The target is a DUF309 domain-containing protein from Alteribacter, and the sequence used may be one domain of it. Its site is a mostly helical surface that mixes aromatic, aliphatic and charged side chains, with several loops alongside.

Target sequence: MQYPEEYKEYLVYFQAERDLFECHEVMEEKWKEDRQDHWLALIQLAVSLYHHRQGNFPGAVRLLKKVIVTAEQKPAVFRSLGIDTDKWLNLMRERLAVLKKREGYTSFNLPFSDAGLEQDLMSKSRKEGFLWGEPETADNKNLVYKHKLRDRSDVIEARRKSLIKKRKEREAN

The starting design is a 67-residue minibinder: SRFRRVLARLLAALKRANPDAYSLVFFFGYSFDDDDSDEEKLEVLAEYLEFFPDDVVEEFREIYEEE

All structures and binding effects here are computed rather than measured, and they may be mistaken. Each candidate makes changes to the binder that is the running best, initially the starting design.

The first candidate carries Glu50Ile and Pro53Leu. Binder Glu50, in helix 3, grazes target Arg159, and Pro53, in the next loop, grazes target Leu149 and Arg152. The variant is predicted to bind much less avidly than the running best. No reliable pose emerges. Such light contacts do not explain the loss, though the proline may help shape the loop.

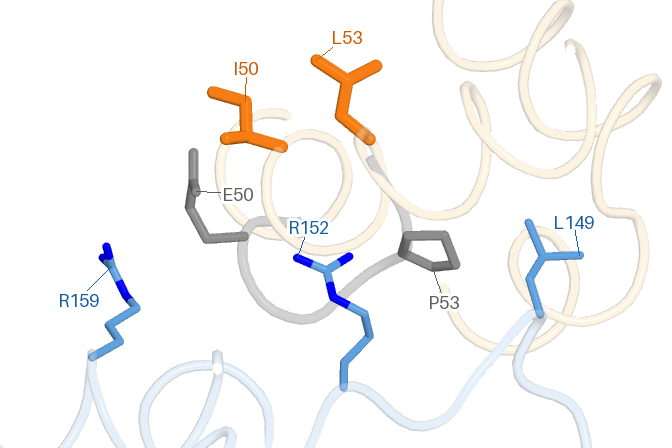
Pro53Leu and Glu50Ile are laid onto the earlier pose, with old side chains gray, new ones orange, and target Leu149, Arg152 and Arg159 blue. Throughout, dashed lines are the polar contacts of just the one model drawn; only those that persist from model to model count as bonds in the text.

Here Phe28Asn, Ser31Leu and Glu50Gln are examined. In binder helix 2, Phe28 rests against target Gly59, Arg62 and Leu63, and Ser31 has a backbone hydrogen bond with that arginine. Glu50 skims target Arg159. Predicted binding is greatly diminished, and the complex cannot be modelled with confidence. Replacing a ring with a small amide may remove important hydrophobic packing.

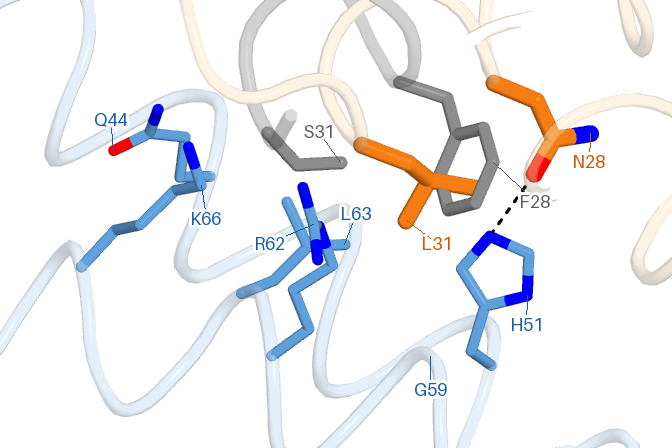
Ser31Leu and Phe28Asn appear with target Gly59, Arg62 and Leu63.

Val44Ile, Phe51Trp and Phe52Arg come next. Binder Val44 touches target Arg62, Phe51 lies against target Gly55, Asn56 and Ile156, and Phe52 meets target His51. Against the running best, the changes are predicted to leave a far poorer binder. Its placement is uncertain. Added bulk, or a positive charge near the target's basic residues, could be responsible.

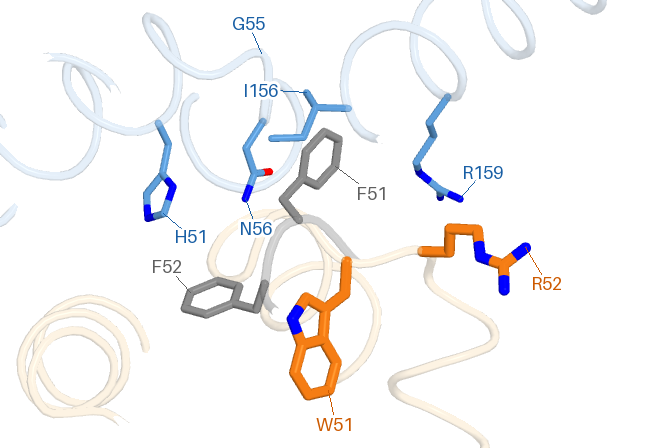
Phe51Trp and Phe52Arg are overlaid on the earlier pose beside target His51, Gly55 and Asn56.

Asp20Thr and Phe32Trp alter opposite ends of helix 2. Binder Asp20 contacts target Phe21 and hydrogen-bonds to target His147, while Phe32, just past the helix, leans on target Arg62. Note on this pair: predicted binding goes down sharply. With no dependable pose, a lost hydrogen bond and an oversized ring both remain possible causes.

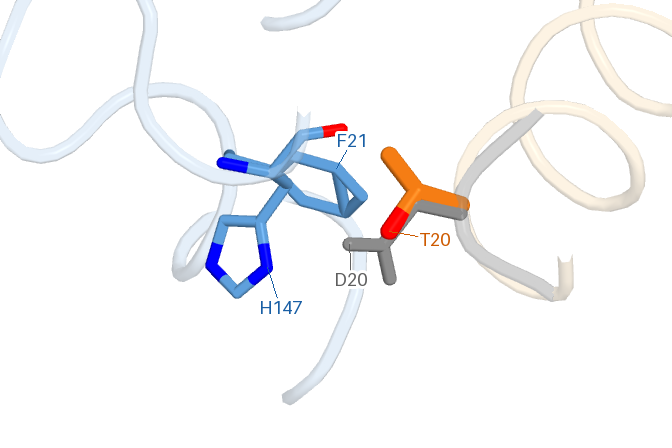
Asp20Thr is placed on the earlier pose with target Phe21 and His147.

Asp36Glu and Val44Thr both involve target Arg62, which forms a salt bridge with the binder's loop residue Asp36 and touches its Val44. This variant is predicted to bind more avidly than the running best, and both changes are carried forward. The two contacts persist, the pose shifts, and binder Phe27 gains a backbone hydrogen bond with target Gln44. The longer glutamate may let the binder settle while keeping its salt bridge, although neither change is tested alone.

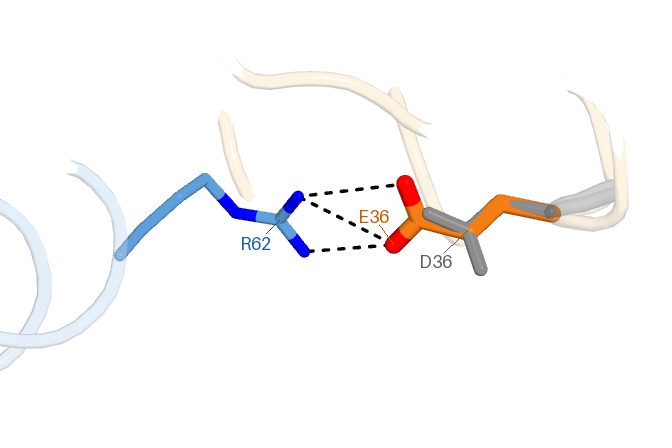
Asp36Glu is shown with target Arg62, the old binder laid onto the new pose.

Here Ala17Trp, Asn18Val and Phe27Lys are examined. Binder Ala17 has no lasting contact, Asn18 brushes target Leu149 and Arg150, and Phe27 sits among target His24, Glu28, Trp31, Leu40 and Ile43. Modelled binding is severely diminished, and no convincing pose is found. A charged lysine probably fits poorly in that largely hydrophobic patch.

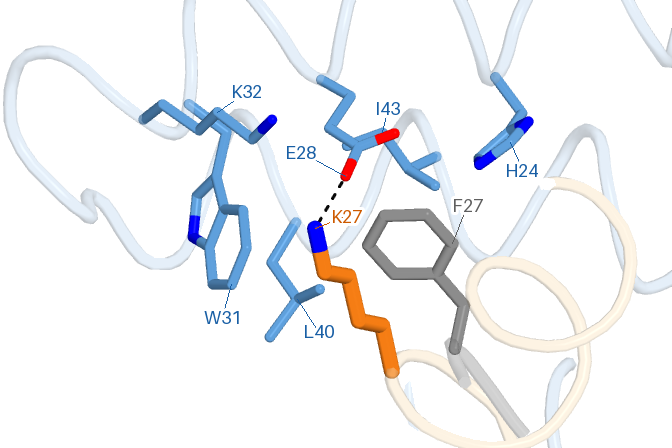
Phe27Lys is drawn among target His24, Glu28, Trp31, Leu40 and Ile43.

Phe28Pro, Ser31Asn and Phe32Ala replace binder residues that all touch target Arg62, with Phe28 also reaching target Leu63. They are predicted to leave a much poorer binder than the running best. The new contacts are unresolved. Proline likely distorts helix 2, and losing both rings would leave the arginine less to lie against.

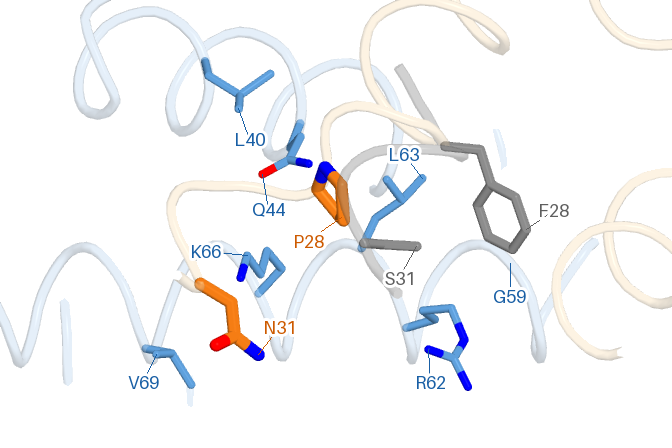
Phe28Pro and Ser31Asn are set on the earlier pose near target Gln44, Arg62 and Leu63.

Asp20Gly and Phe28Val shorten two binder side chains. Asp20 lies on target Phe21, close to the like charge of target Glu25, and Phe28 covers target Arg62 and Leu63. Note on these changes: expected binding falls steeply. Gly20 only grazes target Phe21, and Val28 only grazes target His51 and Leu63. The pose shifts, parting binder Leu24 from target Phe21 and binder Phe27 from target Trp31 and Gln44. Lost packing seems to outweigh any relief of charge repulsion.

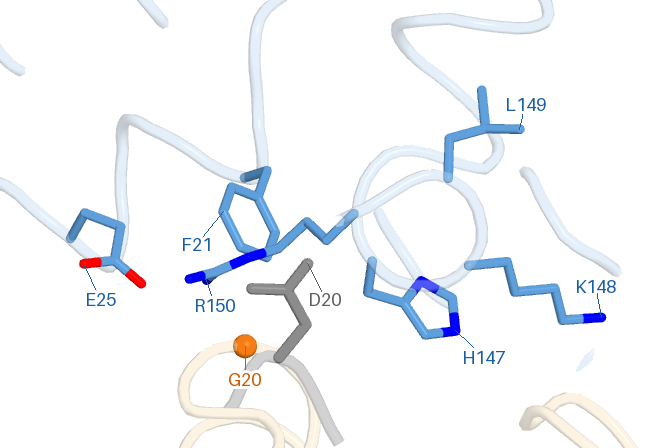
Asp20Gly appears beside target Phe21, Glu25 and His147.

Phe28Tyr and Ser31Asn change the binder ring on target Arg62 and Leu63 and the serine beside that arginine. The variant is expected to bind far less avidly than the running best, and it has no trustworthy pose. There may be little room here for an added hydroxyl or a larger amide.

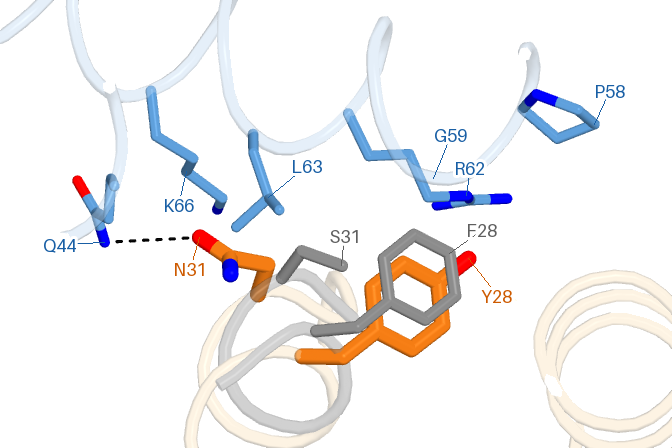
Ser31Asn and Phe28Tyr are shown with target Gly59, Arg62 and Leu63.

Here Phe26Tyr, Phe27Ile and Phe52Tyr are examined. Binder Phe26 touches target Trp31, Phe27 occupies the patch around target His24 and Ile43, and Phe52 meets target His51 and Leu149. Predicted binding is enhanced, and all three changes enter the running best. Tyr26 keeps its packing and hydrogen-bonds to target Arg35, Ile27 contacts target His24, Trp31 and Ile43, and Tyr52 contacts target His51 and His147. As the pose shifts, binder Ser23 gains a hydrogen bond to target Glu25, and binder Leu24 and Phe51 engage target His147. The set may work by adding polar bonds while keeping position 27 hydrophobic.

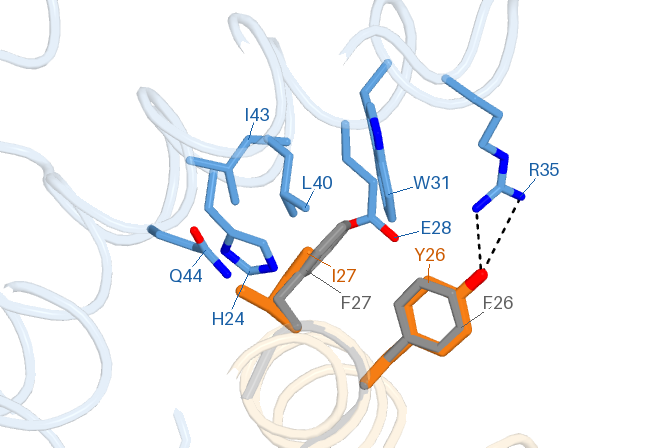
Phe27Ile and Phe26Tyr appear with target His24, Trp31, Arg35 and Ile43, the old binder laid onto the new pose.

Leu24Ala, Ala46Val and Tyr48Arg follow. Binder Leu24 nestles among target Phe21, Val47, Tyr50 and His147, while Ala46 makes no consistent contact. Binder Tyr48 lies against target His51, Asn56 and Gly59, hydrogen-bonding to the histidine. The result is predicted to be a far poorer binder than the running best. It cannot be placed reliably, plausibly because two well-packed side chains go at once.

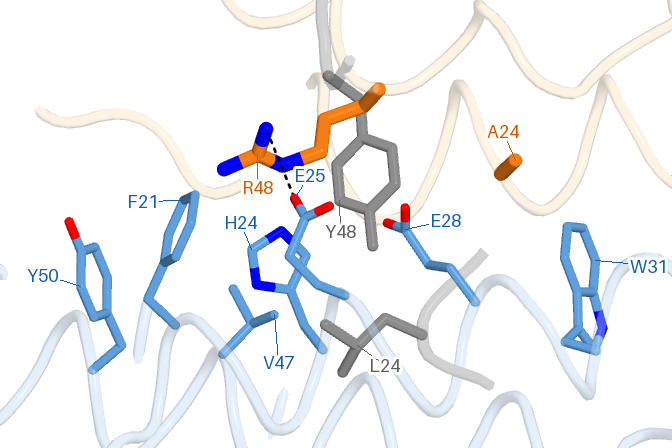
Tyr48Arg and Leu24Ala are drawn with target Phe21, Val47 and Tyr50.

Thr44Val, Phe51Glu and Asp55Ser span helices 3 and 4. Binder Thr44 touches target Arg62, Phe51 rests on target Gly55 and Asn56 with a backbone hydrogen bond to target His147, and Asp55 has no regular partner. Note on this set: computed binding goes up, and all three changes are kept. Val44 still meets the arginine, Glu51 retains only target Asn56, and Ser55 hydrogen-bonds to target Asp151. Binder Ser31 also gains a hydrogen bond to target Arg62. A neutral hydroxyl probably suits the target aspartate better than another acid, though its share of the gain is unknown.

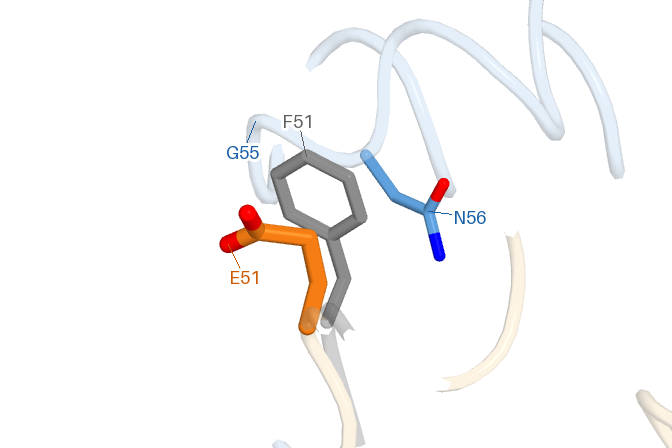
Phe51Glu is shown by target Gly55 and Asn56, the old binder laid onto the new pose.

Tyr26Ser, Tyr30Gln and Tyr48Ala replace three binder tyrosines. Tyr26 and Tyr30 lie against target Trp31, Tyr30 also reaches target Leu40 and Arg35, and Tyr48 bonds to target His51. The variant is predicted to bind much less avidly than the running best. Ser26 loses steady contact, Gln30 keeps only target Trp31, and Ala48 keeps only a backbone hydrogen bond with target Asn56. The smaller side chains apparently cannot cover the same surface.

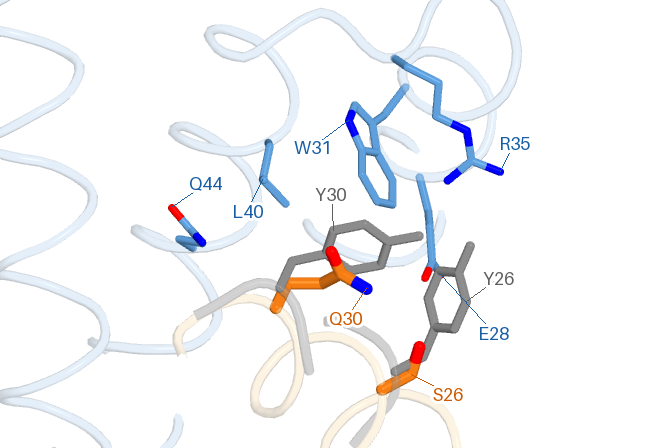
Tyr30Gln and Tyr26Ser appear with target Trp31, Arg35 and Leu40.

Here Ala17Leu, Phe28Trp and Tyr48Ser are examined. Binder Ala17 skims target Val155, Phe28 sits on target Arg62 and Leu63, and Tyr48 engages target His51, Asn56 and Gly59. Expected binding is greatly diminished, with no credible pose. Tryptophan may be too large for its place and serine too small.

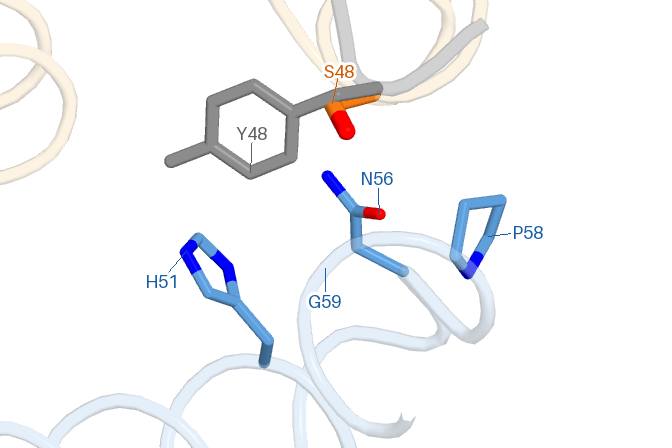
Tyr48Ser is overlaid on the earlier pose with target His51, Asn56 and Gly59.

The next candidate combines Phe32Tyr, Lys41Arg and Tyr48Phe. Binder Phe32 leans on target Arg62, Lys41 has no stable contact, and Tyr48 hydrogen-bonds to target His51. Against the running best, these changes are predicted to leave a much poorer binder. Phe48 still touches the histidine but loses that bond, Tyr32 only brushes target Arg62 and Lys66, and Arg41 finds no partner. Binder Asp33 loses its salt bridge to target Lys66. These losses seem to outweigh new hydrogen bonds from binder Asn18 and Ser31 to target Asp151 and Gln44, respectively.

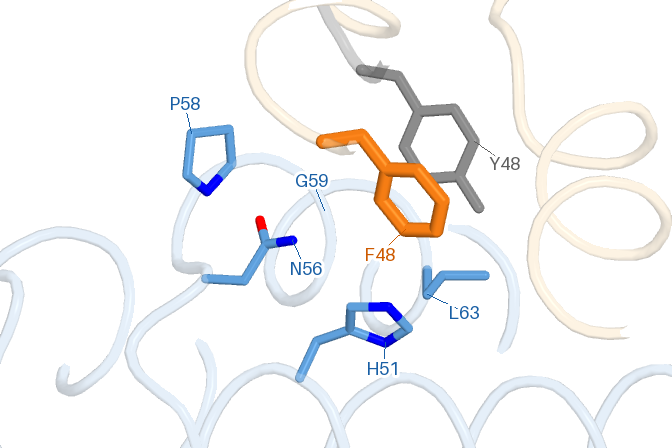
Tyr48Phe is drawn beside target His51, Asn56 and Gly59.

Ala21Arg and Glu58His alter binder residues that lightly touch target Leu149 and Arg159, respectively. Note on this pair: predicted binding drops a long way. The pose is uncertain, and the old contacts explain little. Both changes make the binder more positive near a basic stretch of the target, which may be unfavorable.

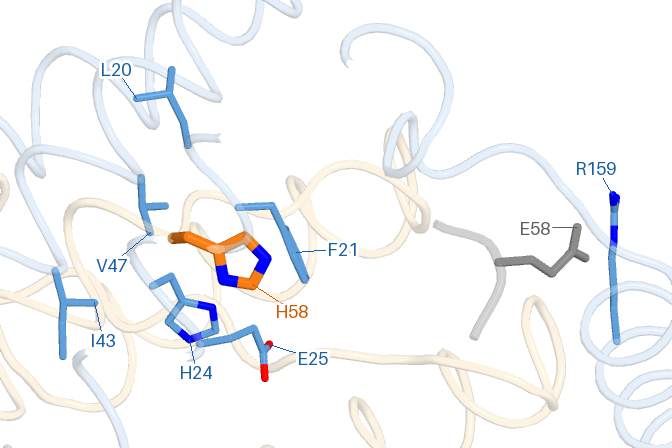
Glu58His is laid onto the earlier pose, with target Phe21, His24 and Arg159 among the residues drawn.

Phe32Ser and Glu36Asp change the binder loop at target Arg62, where Phe32 provides packing and Glu36 a salt bridge. The variant is expected to bind far less avidly than the running best. Asp36 keeps the bridge, but Ser32 hardly reaches the arginine. Binder Ser31 loses its hydrogen bonds there, and binder Phe28 leaves target Leu63. Charge pairing alone appears insufficient to hold this region.

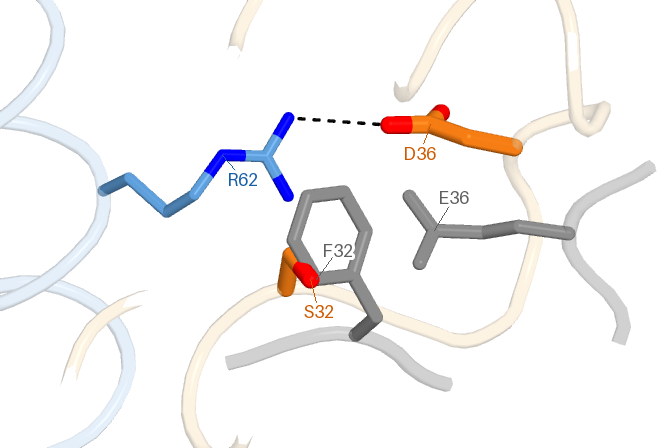
Glu36Asp and Phe32Ser are shown with target Arg62.

Here Val44Gly, Glu51Phe and Glu66Arg are examined. Binder Val44 touches target Arg62, Glu51 touches target Asn56, and Glu66 has no persistent contact. Predicted binding is diminished. Phe51 adds contact with target Gly55 and Arg66 stays unengaged, while Gly44 scarcely meets target Arg62 and binder Ser31 loses its hydrogen bonds to it. Glycine may both loosen helix 3 and withdraw support from the arginine.

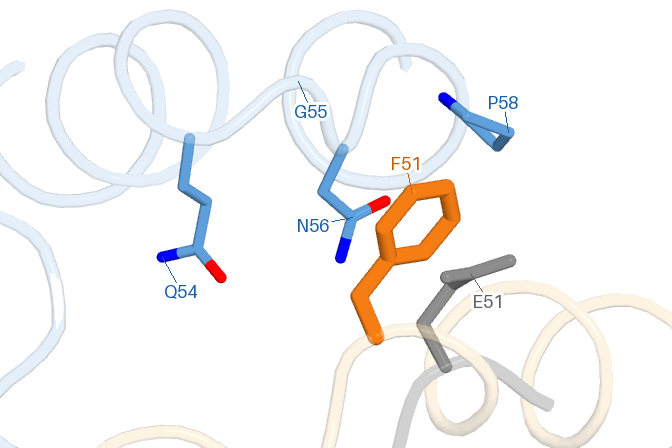
Glu51Phe appears with target Gln54, Gly55, Asn56 and Pro58.

The overall best is the design reached with Thr44Val, Phe51Glu and Asp55Ser: SRFRRVLARLLAALKRANPDAYSLVYIFGYSFDDDESDEEKLEVLAEYLEEYPDSVVEEFREIYEEE

It differs from the start by Phe26Tyr, Phe27Ile, Asp36Glu, Phe51Glu, Phe52Tyr and Asp55Ser, with position 44 back at valine. It is predicted to bind far better than the start, through a confidently modelled interface.

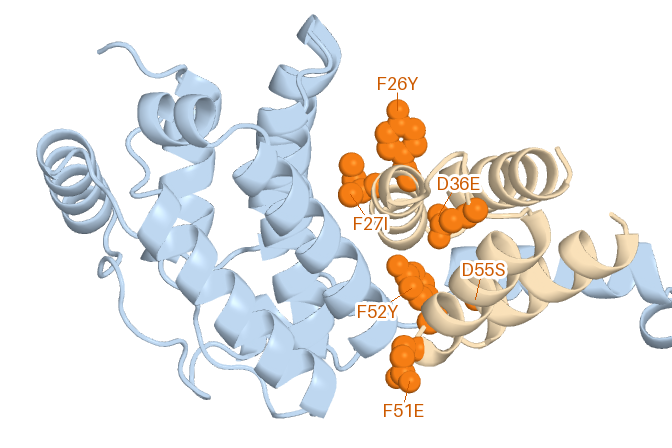
The final complex shows the target in pale blue and the binder in pale orange, with side chains that differ from the start as orange spheres.

Because every candidate combines changes, preferences at single positions are inferences. Along binder helix 2, the predictions favor a hydrophobic face: Leu24 against target Phe21, Val47 and Tyr50, Ile27 against target His24 and Ile43, and rings at 26 and 30 against target Trp31. They favor phenylalanine at 28, since every candidate replacing it fares far worse. Around target Arg62 they also favor binder Ser31, Phe32, Glu36 and a small branched residue at 44, with binder Asp33 pairing with target Lys66. Elsewhere they favor binder tyrosines at 48 and 52 by target His51, and serines at 23 and 55 bonding to target Glu25 and Asp151. They weigh against stripping the main packing side chains, enlarging those at 28, 31 and 32, putting proline or glycine in the contact helices, and adding positive charge at the interface.